# Fitting a nanobody to ribosomal silencing factor RsfS

A protein surface that mixes hydrophobic side chains with carboxylates poses a double problem: a binder must cover the nonpolar groups without stripping water from charges it cannot pair. The site considered here, on ribosomal silencing factor RsfS from Bacteroidota, was such a surface.

Target sequence: MIKKPKVADAQTLVKVINDSLLEKKGEDILILDLKKTGTSVCDYFVICTGKSETHVNTLAQYVEHNVQEVLKDKPWQKEGYENKEWILLDYVNVIVHVFQAKSRNFYRLEQLWADGEVIAI

Starting nanobody: QVQLQESGGGLVQPGGSLRLSCAASGRITSENLVSWFRQAPGKEREFVAVARWSGDNAFYADSVQGRFTVSRDDAKNTVYLQMNSLKPEDTAVYYCAIGNLRRPPHRYDYWGQGTQVTVSA

In the starting model, binder CDR1 lay against target T39 and V41, while CDR2 met target L112, W113 and D115. CDR3 covered target F45, W86 and L88 and formed salt bridges with target E79 and D90. Numbering is sequential along each chain and follows no antibody scheme.

All structures and outcomes were computed rather than measured, with each effect judged by comparing predicted interfaces. Each trial mutated the reference, meaning the best design up to that point.

## Trial 1: N57→K

The CDR2 mutation N57→K was predicted to weaken binding and was discarded. The asparagine had hydrogen-bonded to target D115 and the backbone of target L112. Although lysine could in principle pair with aspartate, the mutant could not be placed reliably on the target, so the cause remained uncertain.

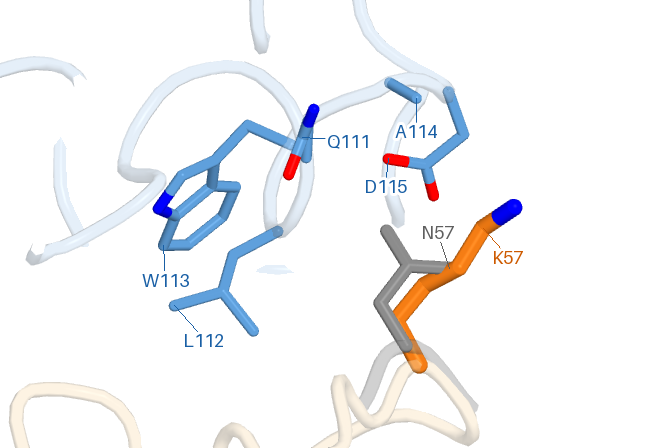
N57→K, with the old side chain in gray, the new one in orange, and target residues including L112 and D115 in blue. Each close-up shows one of several predicted models, with close polar atoms joined by dashes; only those that persist from model to model count as bonds in the text.

## Trial 2: S30→N + L101→T + P104→S

With S30→N + L101→T + P104→S, the modelled interaction was essentially unchanged, and the reference stood. In CDR1, N30 lost the serine's hydrogen bond to the target T39 backbone. In CDR3, T101 kept the leucine's contacts with target V41, F45 and W113. Binder S104 gave up packing against target L88, but its backbone hydrogen-bonded to target E79, and binder H106 gained a hydrogen bond to target Y107. Gains and losses may have cancelled.

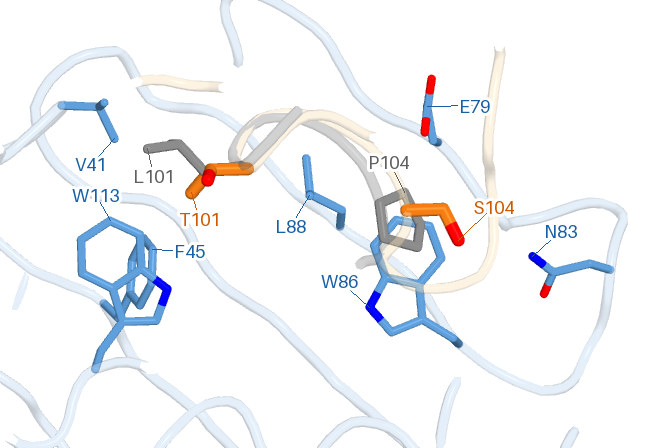
L101→T + P104→S near target V41, F45, E79, W86 and W113.

## Trial 3: V50→I + N57→G + P104→G

The combination V50→I + N57→G + P104→G was favored by the calculation and became the reference. In CDR2, I50 rested against target L112 as valine had. Binder G57 surrendered the asparagine's hydrogen bonds, and G104 only grazed target E79, W86 and L88, where proline had packed. Binder R102 gained contact with target V92. These contacts did not readily explain the gain. The glycines may have let the loops settle, but no mutation could be credited individually.

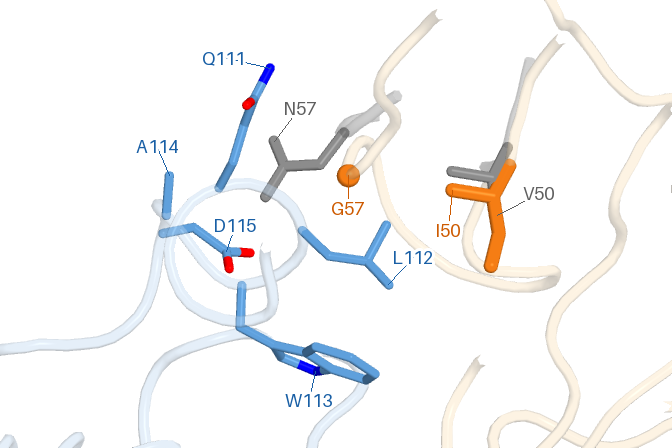
V50→I + N57→G beside target L112, W113 and D115.

## Trial 4: R103→Q

R103→Q in CDR3 left predicted binding about the same and was not kept. The arginine's salt bridge with target E79 gave way to a glancing contact, and binder F59 lost its packing against target Q111. That ion pair apparently contributed little, perhaps because water competed for both charges.

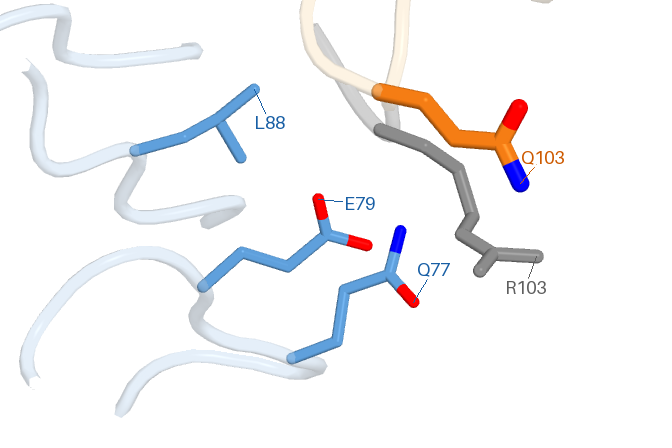
R103→Q near target Q77, E79 and L88.

## Trial 5: H106→W

The calculation was indifferent to H106→W in CDR3, so histidine stayed. Histidine had lain against target Y107, and tryptophan reached target W86 as well. Broader aromatic contact here brought no evident advantage.

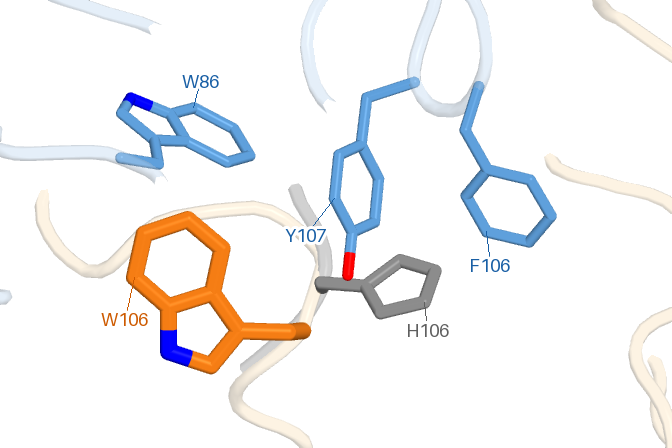
H106→W beside target W86, F106 and Y107.

## Trial 6: S54→L + G55→N + P105→V

After S54→L + G55→N + P105→V, the modelled interaction became much weaker, and the set was rejected. In CDR2, L54 lost the serine's contact with target T39, which position 55 only brushed before and after. In CDR3, V105 met target W86 and Y107, whereas proline had met Y107 and L109. Binder F37 gained contact with target F106, but binder F59 left target Y107 and L112, and binder R102 lost its backbone hydrogen bond to target Q77. Such scattered changes suggested that the whole nanobody had shifted.

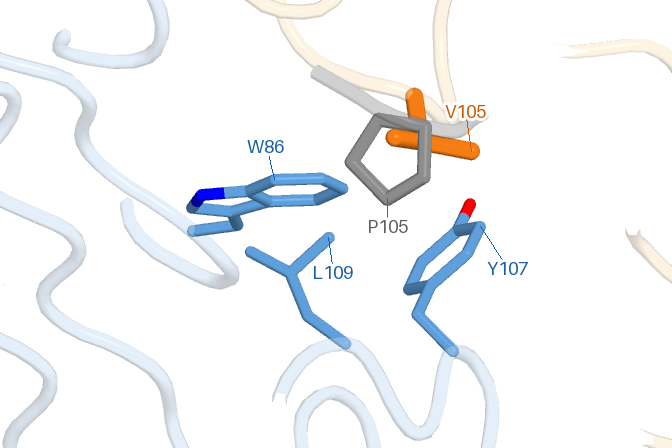
P105→V among target W86, Y107 and L109.

## Trial 7: G57→R + R103→G + H106→G

The design carrying G57→R + R103→G + H106→G was far less likely to bind, by the model, and was dropped. It put a long cation near target L112 and removed the side chains that had met target E79 and Y107. No dependable arrangement of the complex emerged. The result echoed lysine at binder position 57, although added CDR3 flexibility could also have contributed.

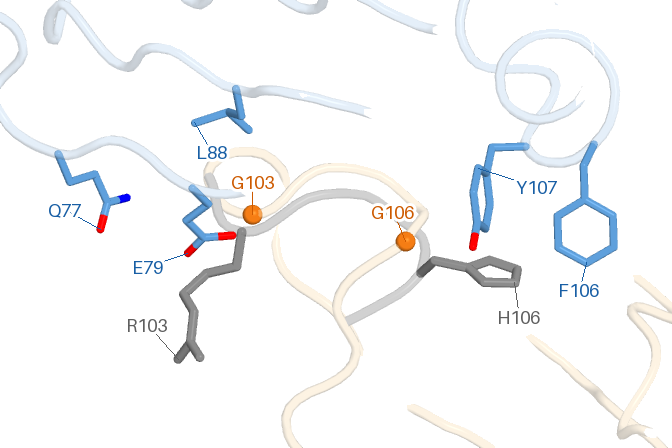
R103→G + H106→G near target E79, L88 and Y107.

## Trial 8: L101→I

L101→I in CDR3 was predicted to strengthen binding and was carried forward. Isoleucine retained the leucine's contacts with target F45 and W113 and added target H97 and L109, although binder R102 stopped packing against target V92. Since the two side chains are isomers, the gain probably came from shape: branching nearer the backbone seemed to suit this largely hydrophobic pocket.

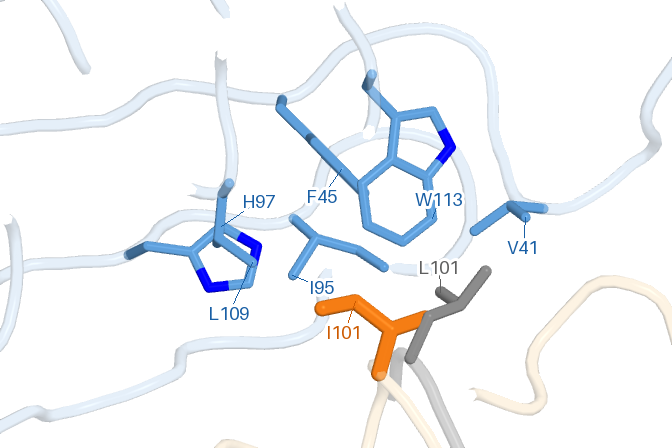
L101→I among target F45, H97, L109 and W113.

## Trial 9: E31→Y + I50→L + A58→L

Together, E31→Y + I50→L + A58→L were disfavored by the calculation and set aside. In CDR1, Y31 packed against target V41, which glutamate had scarcely reached. In CDR2, L50 still met target L112, and position 58 stayed marginal to target Q111 and L112. Binder I101, however, lost target H97 and L109, so poorer seating in the pocket may have outweighed the new contact.

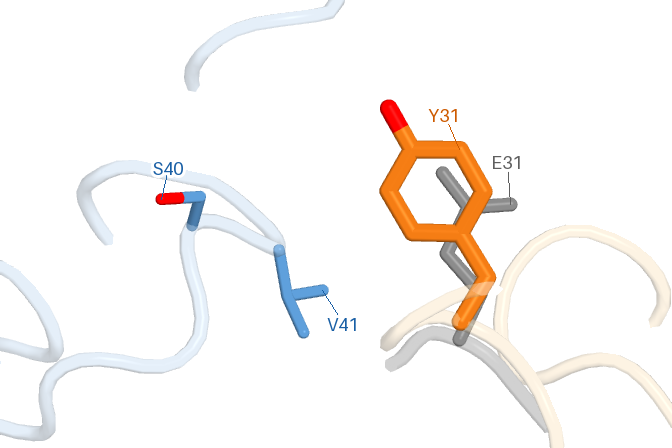
E31→Y beside target S40 and V41.

## Trial 10: T29→S

T29→S in CDR1 made no appreciable difference to predicted binding and was not adopted. Neither residue touched the target consistently, which probably explained why the missing methyl group mattered so little.

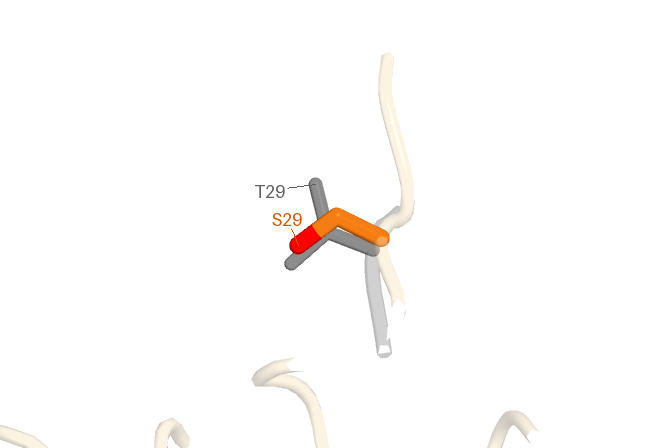
T29→S, with no target residue near enough to be drawn.

## Trial 11: L33→S + F59→L + R102→L

L33→S + F59→L + R102→L, spanning all three CDRs, was predicted to weaken binding greatly and was rejected. Binder L33 had covered target W113, and binder F59 had covered target Y107, R108 and L112. Binder R102 had formed a salt bridge with target D90 and hydrogen bonds to the backbones of target V41 and V92, bonds that a leucine side chain cannot make. The mutant complex was too uncertain to interpret, and any of these substitutions could have been responsible.

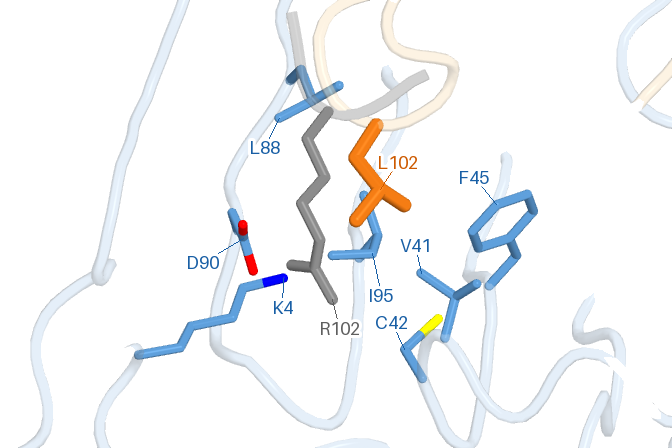
R102→L near target V41, D90 and I95.

## Trial 12: F59→Y

With F59→Y in CDR2, the modelled interaction held steady, and phenylalanine was retained. Tyrosine preserved the packing against target Y107, R108 and L112 and added hydrogen bonds to the backbones of target F106 and Y107. Those bonds may only have repaid the cost of removing water from the hydroxyl.

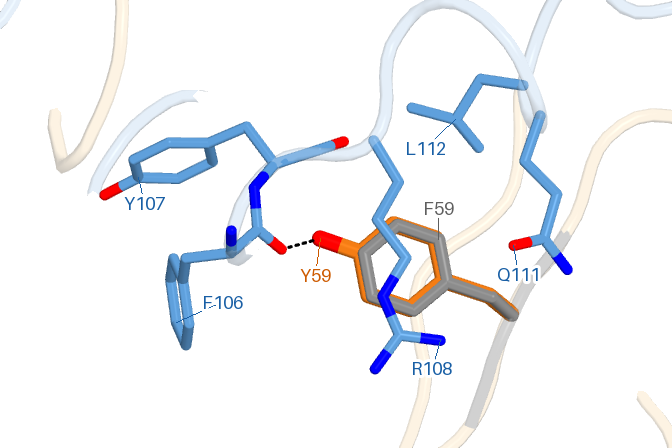
F59→Y beside target F106, Y107, R108 and L112.

## Trial 13: G104→V

G104→V in CDR3 made the nanobody less likely to bind, by the model, so glycine stayed. Where glycine had skimmed the surface, valine packed against target E79 and W86 and hydrogen-bonded to E79 through its backbone. Binder R103 also gained packing against E79. Yet binder L33 lost target W113, and binder I101 lost target H97 and L109. The added bulk may have levered the loop away from the pocket.

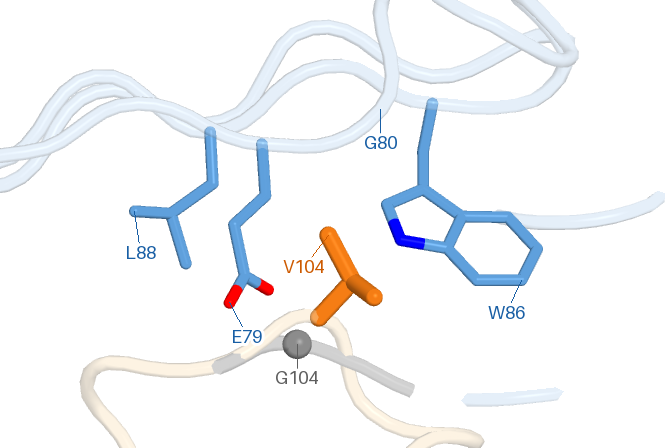
G104→V near target E79, W86 and L88.

## Trial 14: H106→G

H106→G on its own was favored by the calculation and entered the reference. Glycine largely gave up the histidine's contact with target Y107, but binder P105 now reached target F99, and binder R107 lay against target W86. Removing the side chain probably let its CDR3 neighbors settle. This suggested that the loss in trial 7 arose from the accompanying mutations or from the combination.

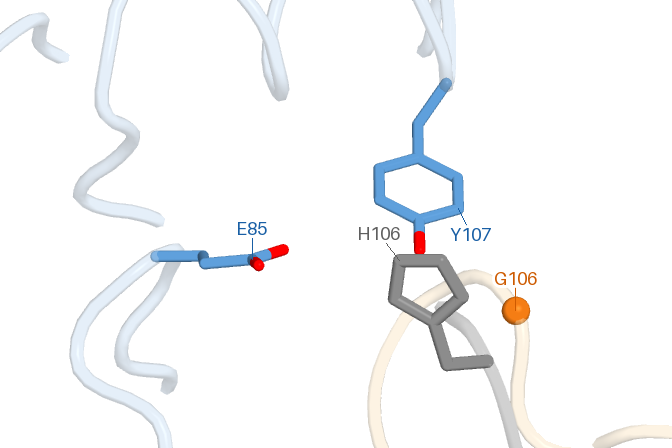
H106→G near target E85 and Y107.

## Trial 15: I101→W

With I101→W, the modelled interaction became weaker, and isoleucine was kept. Tryptophan still met target W113 but exchanged target V41, H97 and L109 for C42, F45 and I95. Binder L33 lost target W113, while binder R102 lost its hydrogen bond to the target V41 backbone and its packing against target D90. The indole was probably too large to fit without displacing its neighbors.

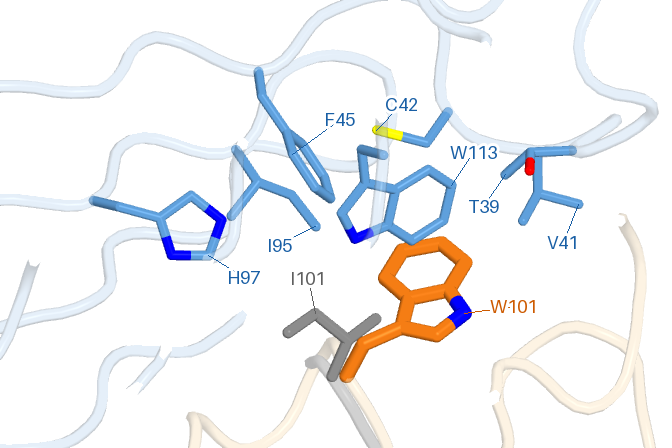
I101→W among target V41, C42, F45, I95 and W113.

## Trial 16: S54→A

S54→A in CDR2 was neutral in the calculation, leaving the reference unchanged. Both residues made only slight contact with target T39, so the serine hydroxyl appeared dispensable.

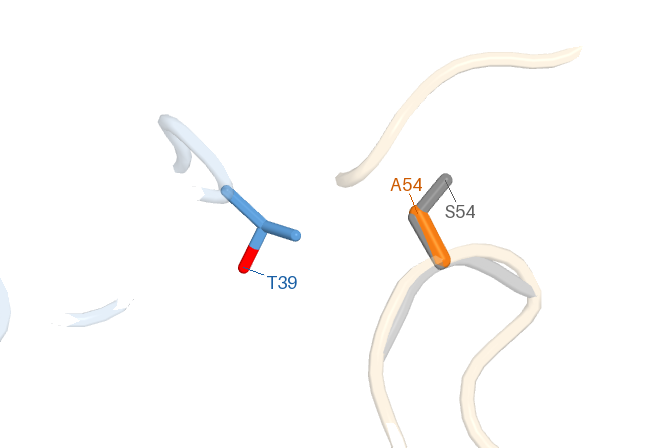
S54→A beside target T39.

## What the predictions favor

The best design carried V50→I + N57→G + L101→I + P104→G + H106→G. Its interface was modelled with confidence, and it was predicted to bind much more strongly than the starting nanobody.

Final sequence: QVQLQESGGGLVQPGGSLRLSCAASGRITSENLVSWFRQAPGKEREFVAIARWSGDGAFYADSVQGRFTVSRDDAKNTVYLQMNSLKPEDTAVYYCAIGNIRRGPGRYDYWGQGTQVTVSA

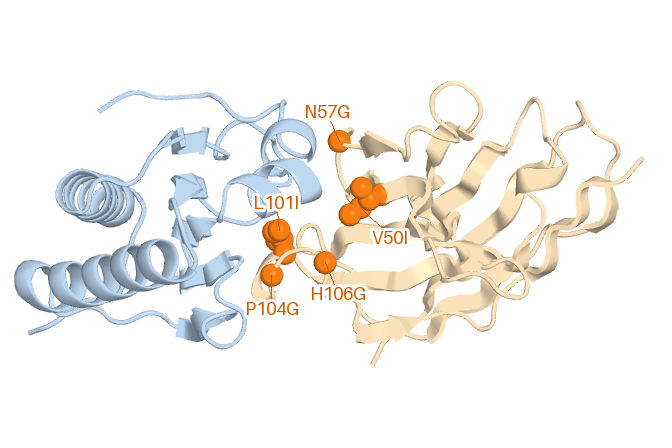
The final complex, with the target in pale blue, the binder in pale orange, and side chains that differ from the start as orange spheres.

Against this site, the predictions favor a medium-sized, branched hydrophobic residue at binder position 101, with isoleucine contacting target V41, H97, L109 and W113. Around it, binder L33, I50 and an aromatic residue at 59 cover target W113, L112 and Y107, while binder P105 meets target W86, F99 and Y107. Binder arginines pair with the target's carboxylates: R102 with D90, R52 with D115, and R107 with E79 and E82. None of those arginines was tested alone.

The predictions also favor glycine at binder positions 104 and 106 and, less certainly, at 57. They argue against long cations at 57, tryptophan at 101, valine at 104, and the combined substitutions tried at 33, 59 and 102 or at 54, 55 and 105. Above all, they disfavor new contacts that come at the expense of the fit around binder I101.